Side-chain choices for a nanobody against 3-oxoacyl-ACP reductase

This site on 3-oxoacyl-ACP reductase poses the problem of gripping a largely polar surface. Its helices, strands and loops present hydroxyls, amides and charged groups, with a few hydrophobic side chains among them. Water already serves polar groups well, so a binder has to replace the hydrogen bonds it displaces while fitting closely against the available nonpolar surface.

The target sequence was: MLPPKTVVISGGSKGLGAAMISAFLNKGYRVATFSRQSNGFITQQQLSNTNFFYWESVDANDLSKIKSFVNNVNSKFGHIDILINNIARLAEGLLVFSSDNEIISLLNTNILAPIILTRECSKSMLKRNTGVILNVSSINAIKGHKGVSLYSATKAALDGMTRSLAREFGPANIRINSLVPGFFDSDMVSYLSENRRKQILKRTPIGRLSKIEEISKVALFICSEEAAFITGQNIVVDGGISC

The starting nanobody, a VHH of 126 residues, was: EVQLVESGGGLVQAGGSLRLFCAASGFTFKHYEDAWLRQAPGKRREWVADIDSGGRTDYADSVKDRFTISRDNAKNTVSLQMNSLKPEDTAIYFCARIAYERVPSSGNLRNVAAYWGQGTQVTVSS

Nothing was measured in the lab: all structures were predicted, and each outcome was a computed judgment of the interface. Residues are numbered sequentially along each chain, without an antibody numbering scheme. Each trial was built on and compared with the best design up to that point, called the reference.

Trial 1 combined A96→F and R110→S in CDR3, and predicted affinity decreased sharply. In the reference, A96 lay against the target's helical L47 and R110 against its strand residue Y54. The variant could not be placed reliably, so its contacts were unknown. A phenyl ring may have been too large beside L47, or serine too short to reach Y54, but the trial did not separate the two.

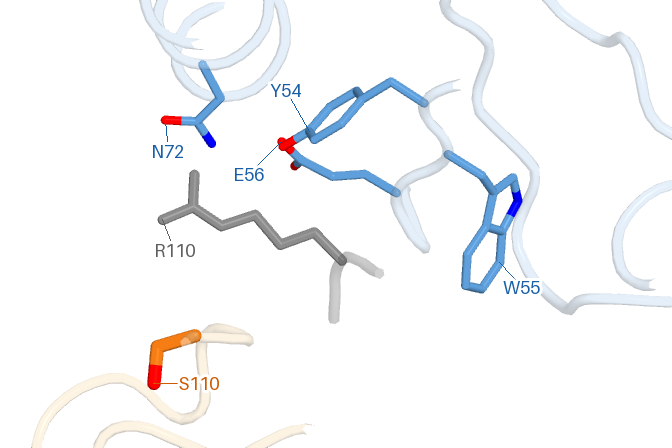
R110→S near target Y54, W55, E56 and N72, with the variant laid onto the earlier design's pose, the old side chain in gray, the new one in orange and target residues in blue. Only one of the repeated predictions is pictured each time, with dashes for its possible hydrogen bonds; the discussion ignores those that don't recur across predictions.

Trial 2, V103→P in CDR3, underperformed badly in silico. The valine had touched the target's N72, and with proline no dependable binding geometry emerged. Proline restricts the backbone and lacks an amide hydrogen, so it may have disturbed the shape of the loop.

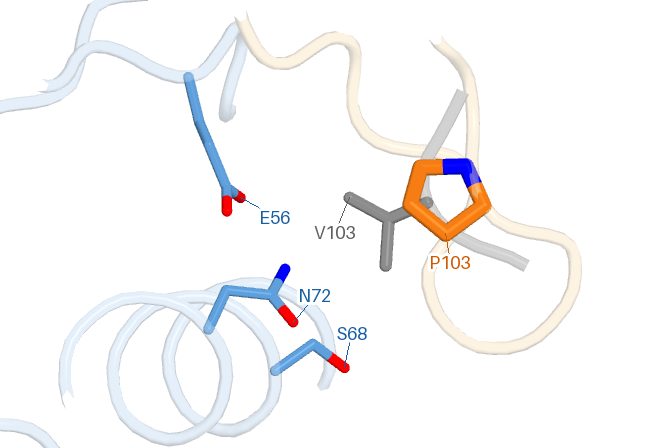
V103→P with target E56, S68 and N72.

In trial 3, the CDR3 mutation L109→D was predicted to impair binding severely. L109 had hydrogen-bonded through its backbone to the target's strand residue S57, and the variant's placement was uncertain. Aspartate has the same backbone groups, so those bonds alone did not explain the loss. Perhaps a charge was costly to hold so close to the strand.

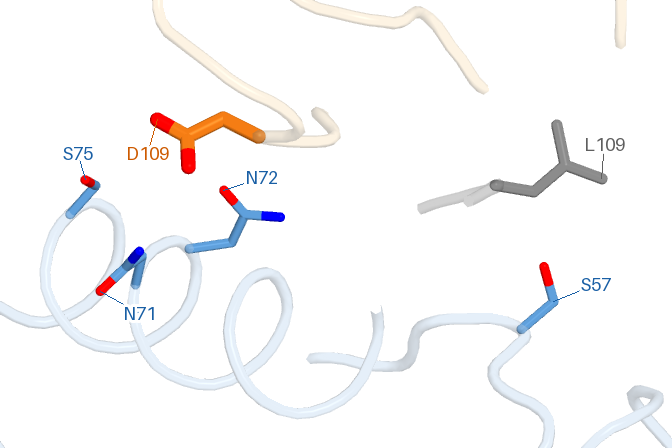
L109→D, laid onto the earlier design's pose, with target S57, N71, N72 and S75.

Trial 4 paired R56→F with D58→G in CDR2 and left predicted affinity about the same, so the reference stayed. Neither arginine nor phenylalanine at binder position 56 made a steady contact. Glycine gave up the hydrogen bond from D58 to the backbone of target G40, while the binder's W47 exchanged its packing against target Q44 for a backbone hydrogen bond. The bond to G40 appeared dispensable in this setting.

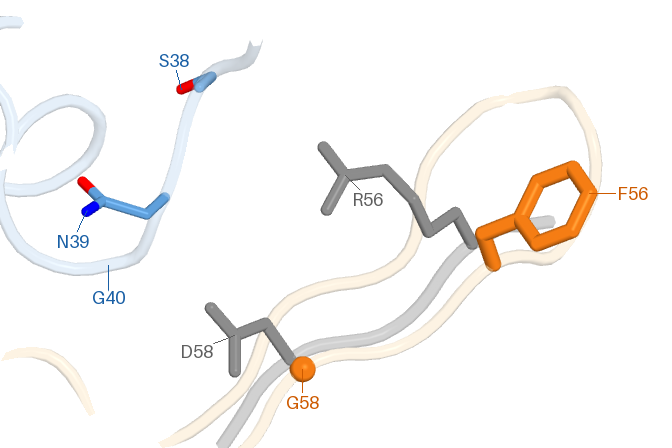
D58→G and R56→F with target S38, N39 and G40.

With I98→L and L109→H in CDR3, trial 5 underperformed by a wide margin in silico. I98 had rested on the target helix at T43, Q46 and L47, and L109 had paired with the target strand at S57. The mutations thus altered both regions at once, and without a trustworthy model of the complex neither could be singled out.

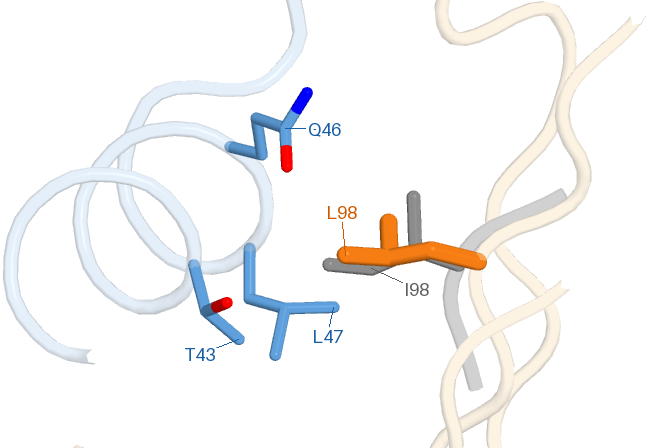
I98→L with target T43, Q46 and L47.

Trial 6 made the CDR3 mutation N108→S, and predicted affinity increased greatly. Asparagine had hydrogen-bonded to target E56 and lain against E56 and K65. Serine still touched E56 but bonded to the backbone of target S57. Elsewhere, the binder's N111 gained a hydrogen bond to the backbone of target F53 and its A114 met target T50, although its S106 lost a bond to target S68. The shorter side chain probably let the loop settle closer along the strand. This variant became the reference.

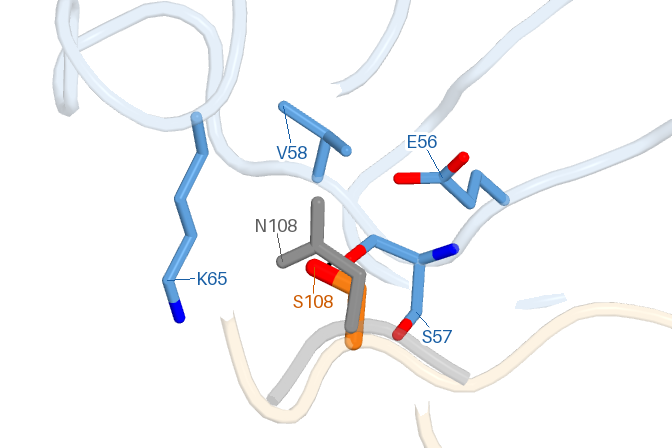
N108→S with target E56, S57, V58 and K65.

Trial 7, E33→T in CDR1 with I98→V in CDR3, outperformed that reference in silico. E33 had hydrogen-bonded to target T43, which threonine only grazed. Valine kept the contacts with target Q46 and L47 but no longer reached T43. The binder's D50 took up packing against T43 as its W47 lost it, D58 bonded to the backbone of target G40, and R45 lost its backbone bond to target Q44. Smaller side chains may have eased the fit against the helix, though the credit could not be divided. Both mutations were carried forward.

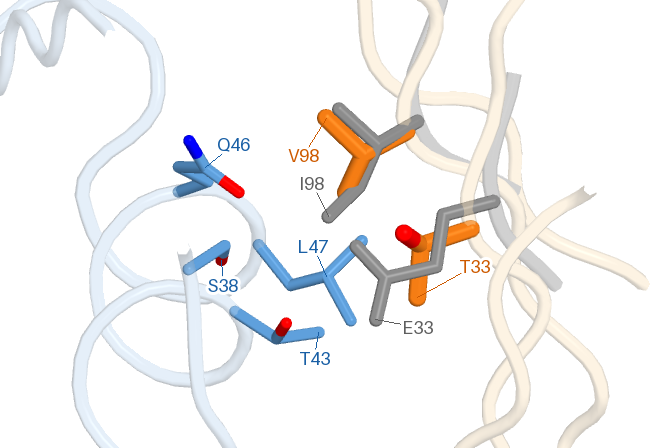
I98→V and E33→T with target S38, T43, Q46 and L47.

In trial 8, S108→N together with N111→G was predicted to impair binding. Asparagine at 108 again bonded to target E56 and reached K65, giving up the bond to the S57 backbone. N111 had touched target Q46 and hydrogen-bonded to the backbones of F53 and W55, whereas glycine only brushed Q46 and W55. Both mutations removed ties to the target's main chain, so either could have contributed.

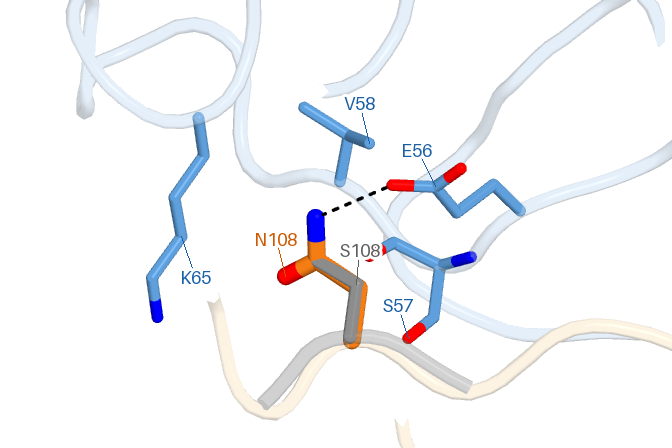
S108→N with target E56, S57, V58 and K65.

Trial 9 introduced D58→Q in CDR2, which was predicted to improve binding. The aspartate's hydrogen bond to the backbone of target G40 gave way to glutamine lying against the loop residue N39. In the nanobody framework, R45 and W47 gained backbone hydrogen bonds to target Q44, and W47 regained contact with T43. A longer, neutral side chain may have helped the framework sit against the helix. Q58 joined S108, T33 and V98 in the reference.

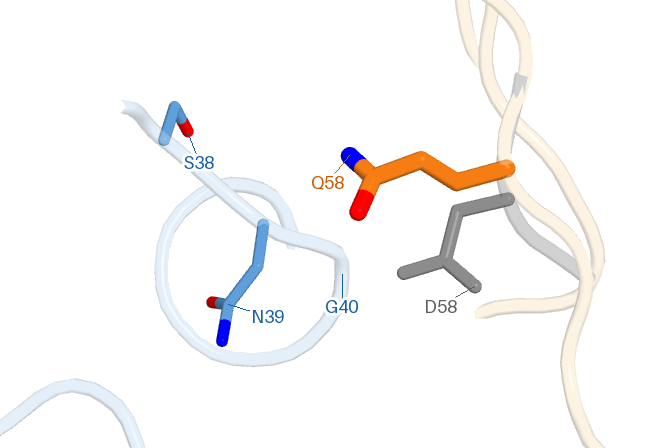
D58→Q with target S38, N39 and G40.

Trial 10, S105→R in CDR3, performed on a par with the reference in silico and was not kept. S105 had hydrogen-bonded to the target's helical S68, while arginine found no lasting partner. That bond apparently contributed little, as is common when water can substitute.

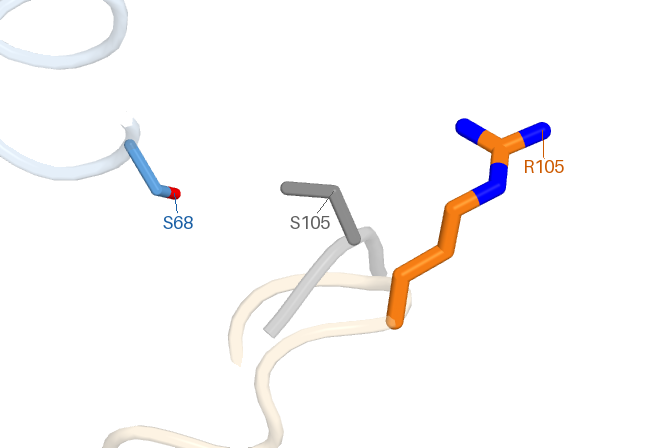
S105→R with target S68.

With V98→L in trial 11, predicted affinity decreased. Leucine touched target T43 as well as Q46 and L47, but the binder's N111 lost hydrogen bonds to the backbones of target F53 and W55, and its A114 lost contact with L47. The larger, differently branched side chain plausibly displaced the neighbouring stretch of CDR3, so that a local gain in packing cost more elsewhere.

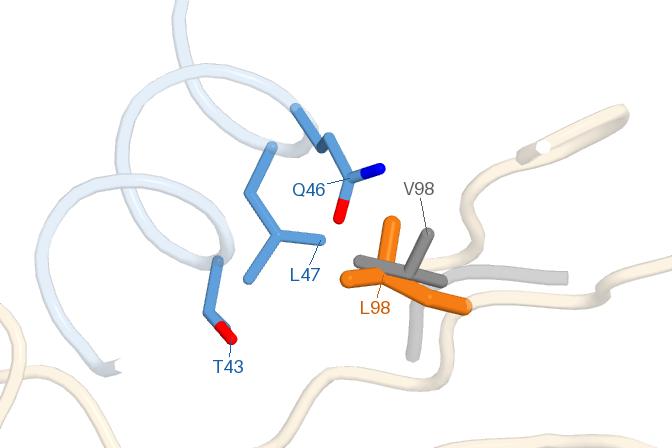
V98→L with target T43, Q46 and L47.

Trial 12 combined V98→T and S108→R and underperformed heavily in silico. V98 had covered target Q46 and L47, and S108 had fitted against E56 and S57, but the variant had no reliable docked arrangement. Threonine might have put a hydroxyl where a methyl was preferred, and arginine might have been too bulky beside the strand or repelled by target K65. Neither effect was isolated.

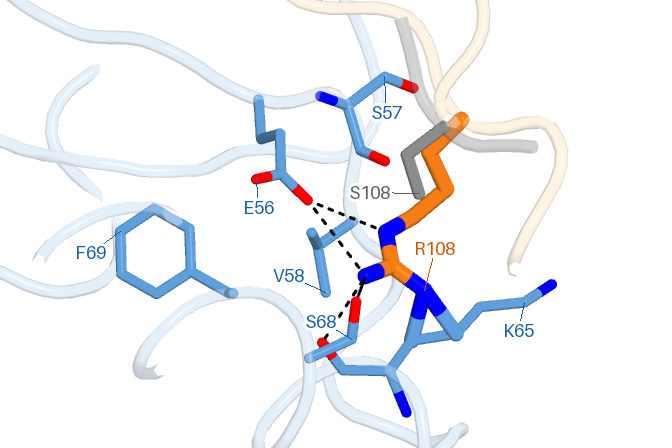
S108→R with target E56, S57, V58, K65, S68 and F69.

In trial 13, Y100→F and S106→F in CDR3 were predicted to impair binding greatly. F100 retained the ring's contacts with target Q46 and W55 but lacked the hydroxyl for the hydrogen bond to Q46. Where S106 had touched target K65, F106 spread across S64, K65 and S68, and the binder's S105 lost its bond to S68. That last bond had seemed expendable in trial 10, leaving the missing tyrosine hydroxyl or the bulk at 106 as likelier causes.

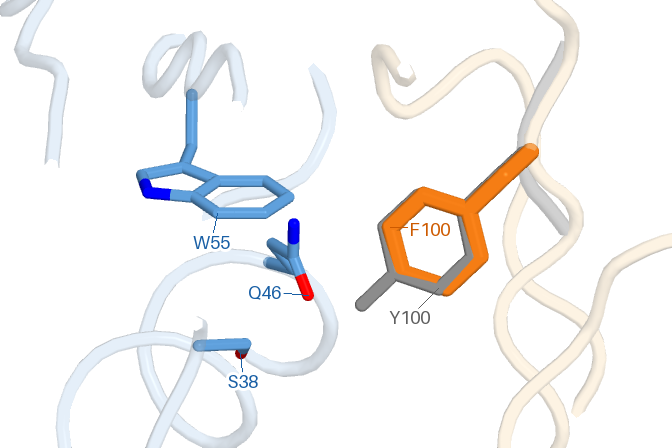
Y100→F with target S38, Q46 and W55.

Trial 14 brought together S108→H and L109→M, and predicted affinity decreased steeply. Histidine kept the hydrogen bond to the backbone of target S57 but shifted its packing from E56 to S57, V58 and K65. Methionine preserved the backbone bonds that leucine had made to S57. Since these bonds survived, the penalty may have come from side-chain fit at either position.

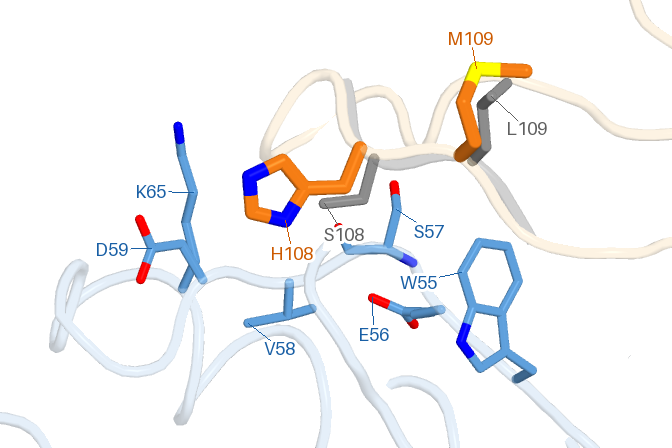
S108→H and L109→M with target W55, E56, S57, V58, D59 and K65.

Trial 15, S106→V with R110→M, strongly underperformed in silico. Valine added target S68 to the existing contact with K65, and methionine lay against target Y54 as arginine had. Meanwhile, the binder's S105 lost its bond to S68 and its N111 lost the bond to the backbone of target F53. Either a branched residue at 106 or the loss of arginine's charged tip could have shifted the loop.

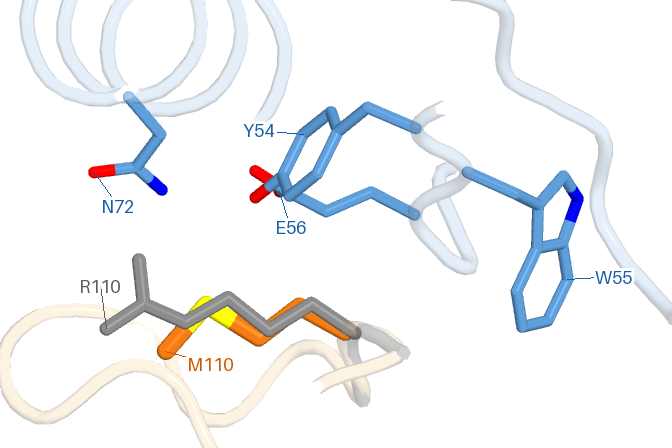
R110→M with target Y54, W55, E56 and N72.

In trial 16, V103→N was predicted to impair binding. Valine in this reference rested against target E56, whereas asparagine only skimmed N72. The binder's R56 gained packing and a hydrogen bond with target Q37, and the S106 backbone bonded to target K65, while S105 lost its bond to S68. The new polar contacts seemingly did not make up for the valine's nonpolar fit.

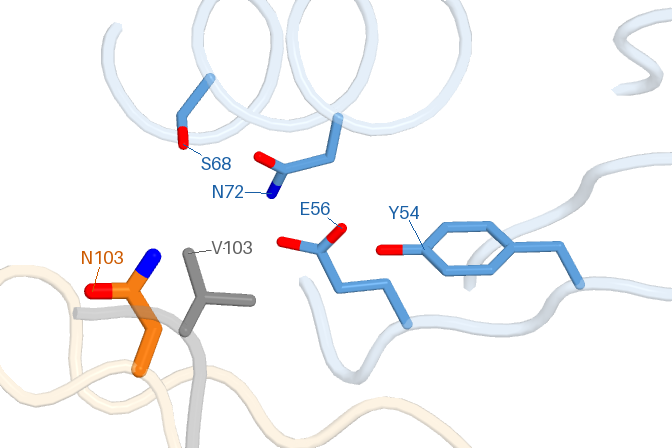
V103→N with target Y54, E56, S68 and N72.

The best design overall was that of trial 9, carrying E33→T, D58→Q, I98→V and N108→S. It far outperformed the starting nanobody in silico, and its interface was predicted with confidence.

Its sequence was: EVQLVESGGGLVQAGGSLRLFCAASGFTFKHYTDAWLRQAPGKRREWVADIDSGGRTQYADSVKDRFTISRDNAKNTVSLQMNSLKPEDTAIYFCARVAYERVPSSGSLRNVAAYWGQGTQVTVSS

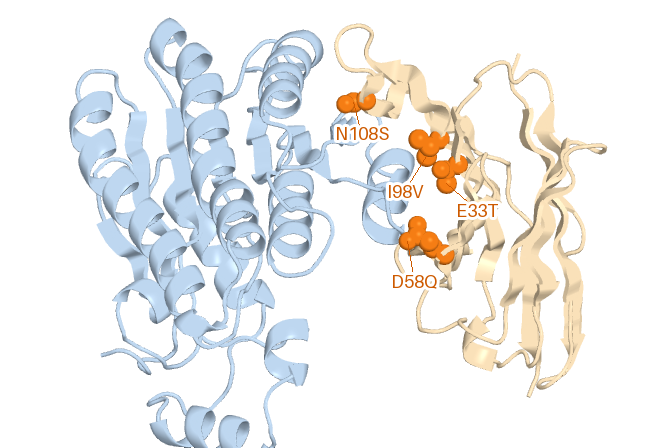
The whole final complex, with the target in pale blue, the binder in pale orange and the side chains that differ from the start as orange spheres.

The predictions favored a binder that held the target's helix and strand together. At the helix, the binder's L37, A96, V98, A114 and W116 surrounded target L47 with nonpolar surface, its W47 covered target G40, T43 and Q44, and its D50 bonded to T43. Y100 bridged target Q46 and W55 with its ring and hydrogen-bonded to Q46. Compact valine was preferred over leucine at binder position 98, and neutral glutamine over aspartate at 58, while threonine at 33 was favored only as part of a pair.

Along the strand, the predictions favored hydrogen bonds to the target's main chain at F53, W55 and S57, supplied by a small serine at binder position 108, the backbone of L109 and the asparagine at 111, with R110 lying against target Y54. They argued against proline or asparagine in place of V103 and against aspartate at 109. Less certainly, because those mutations came in pairs, they also disfavored added bulk at 96, 106 and 108 and the replacement of Y100, R110 or N111. Binder positions 56 and 105 appeared tolerant. Overall, the predictions favored side chains small enough to let CDR3 pair with the strand over larger ones that merely touched more of the target.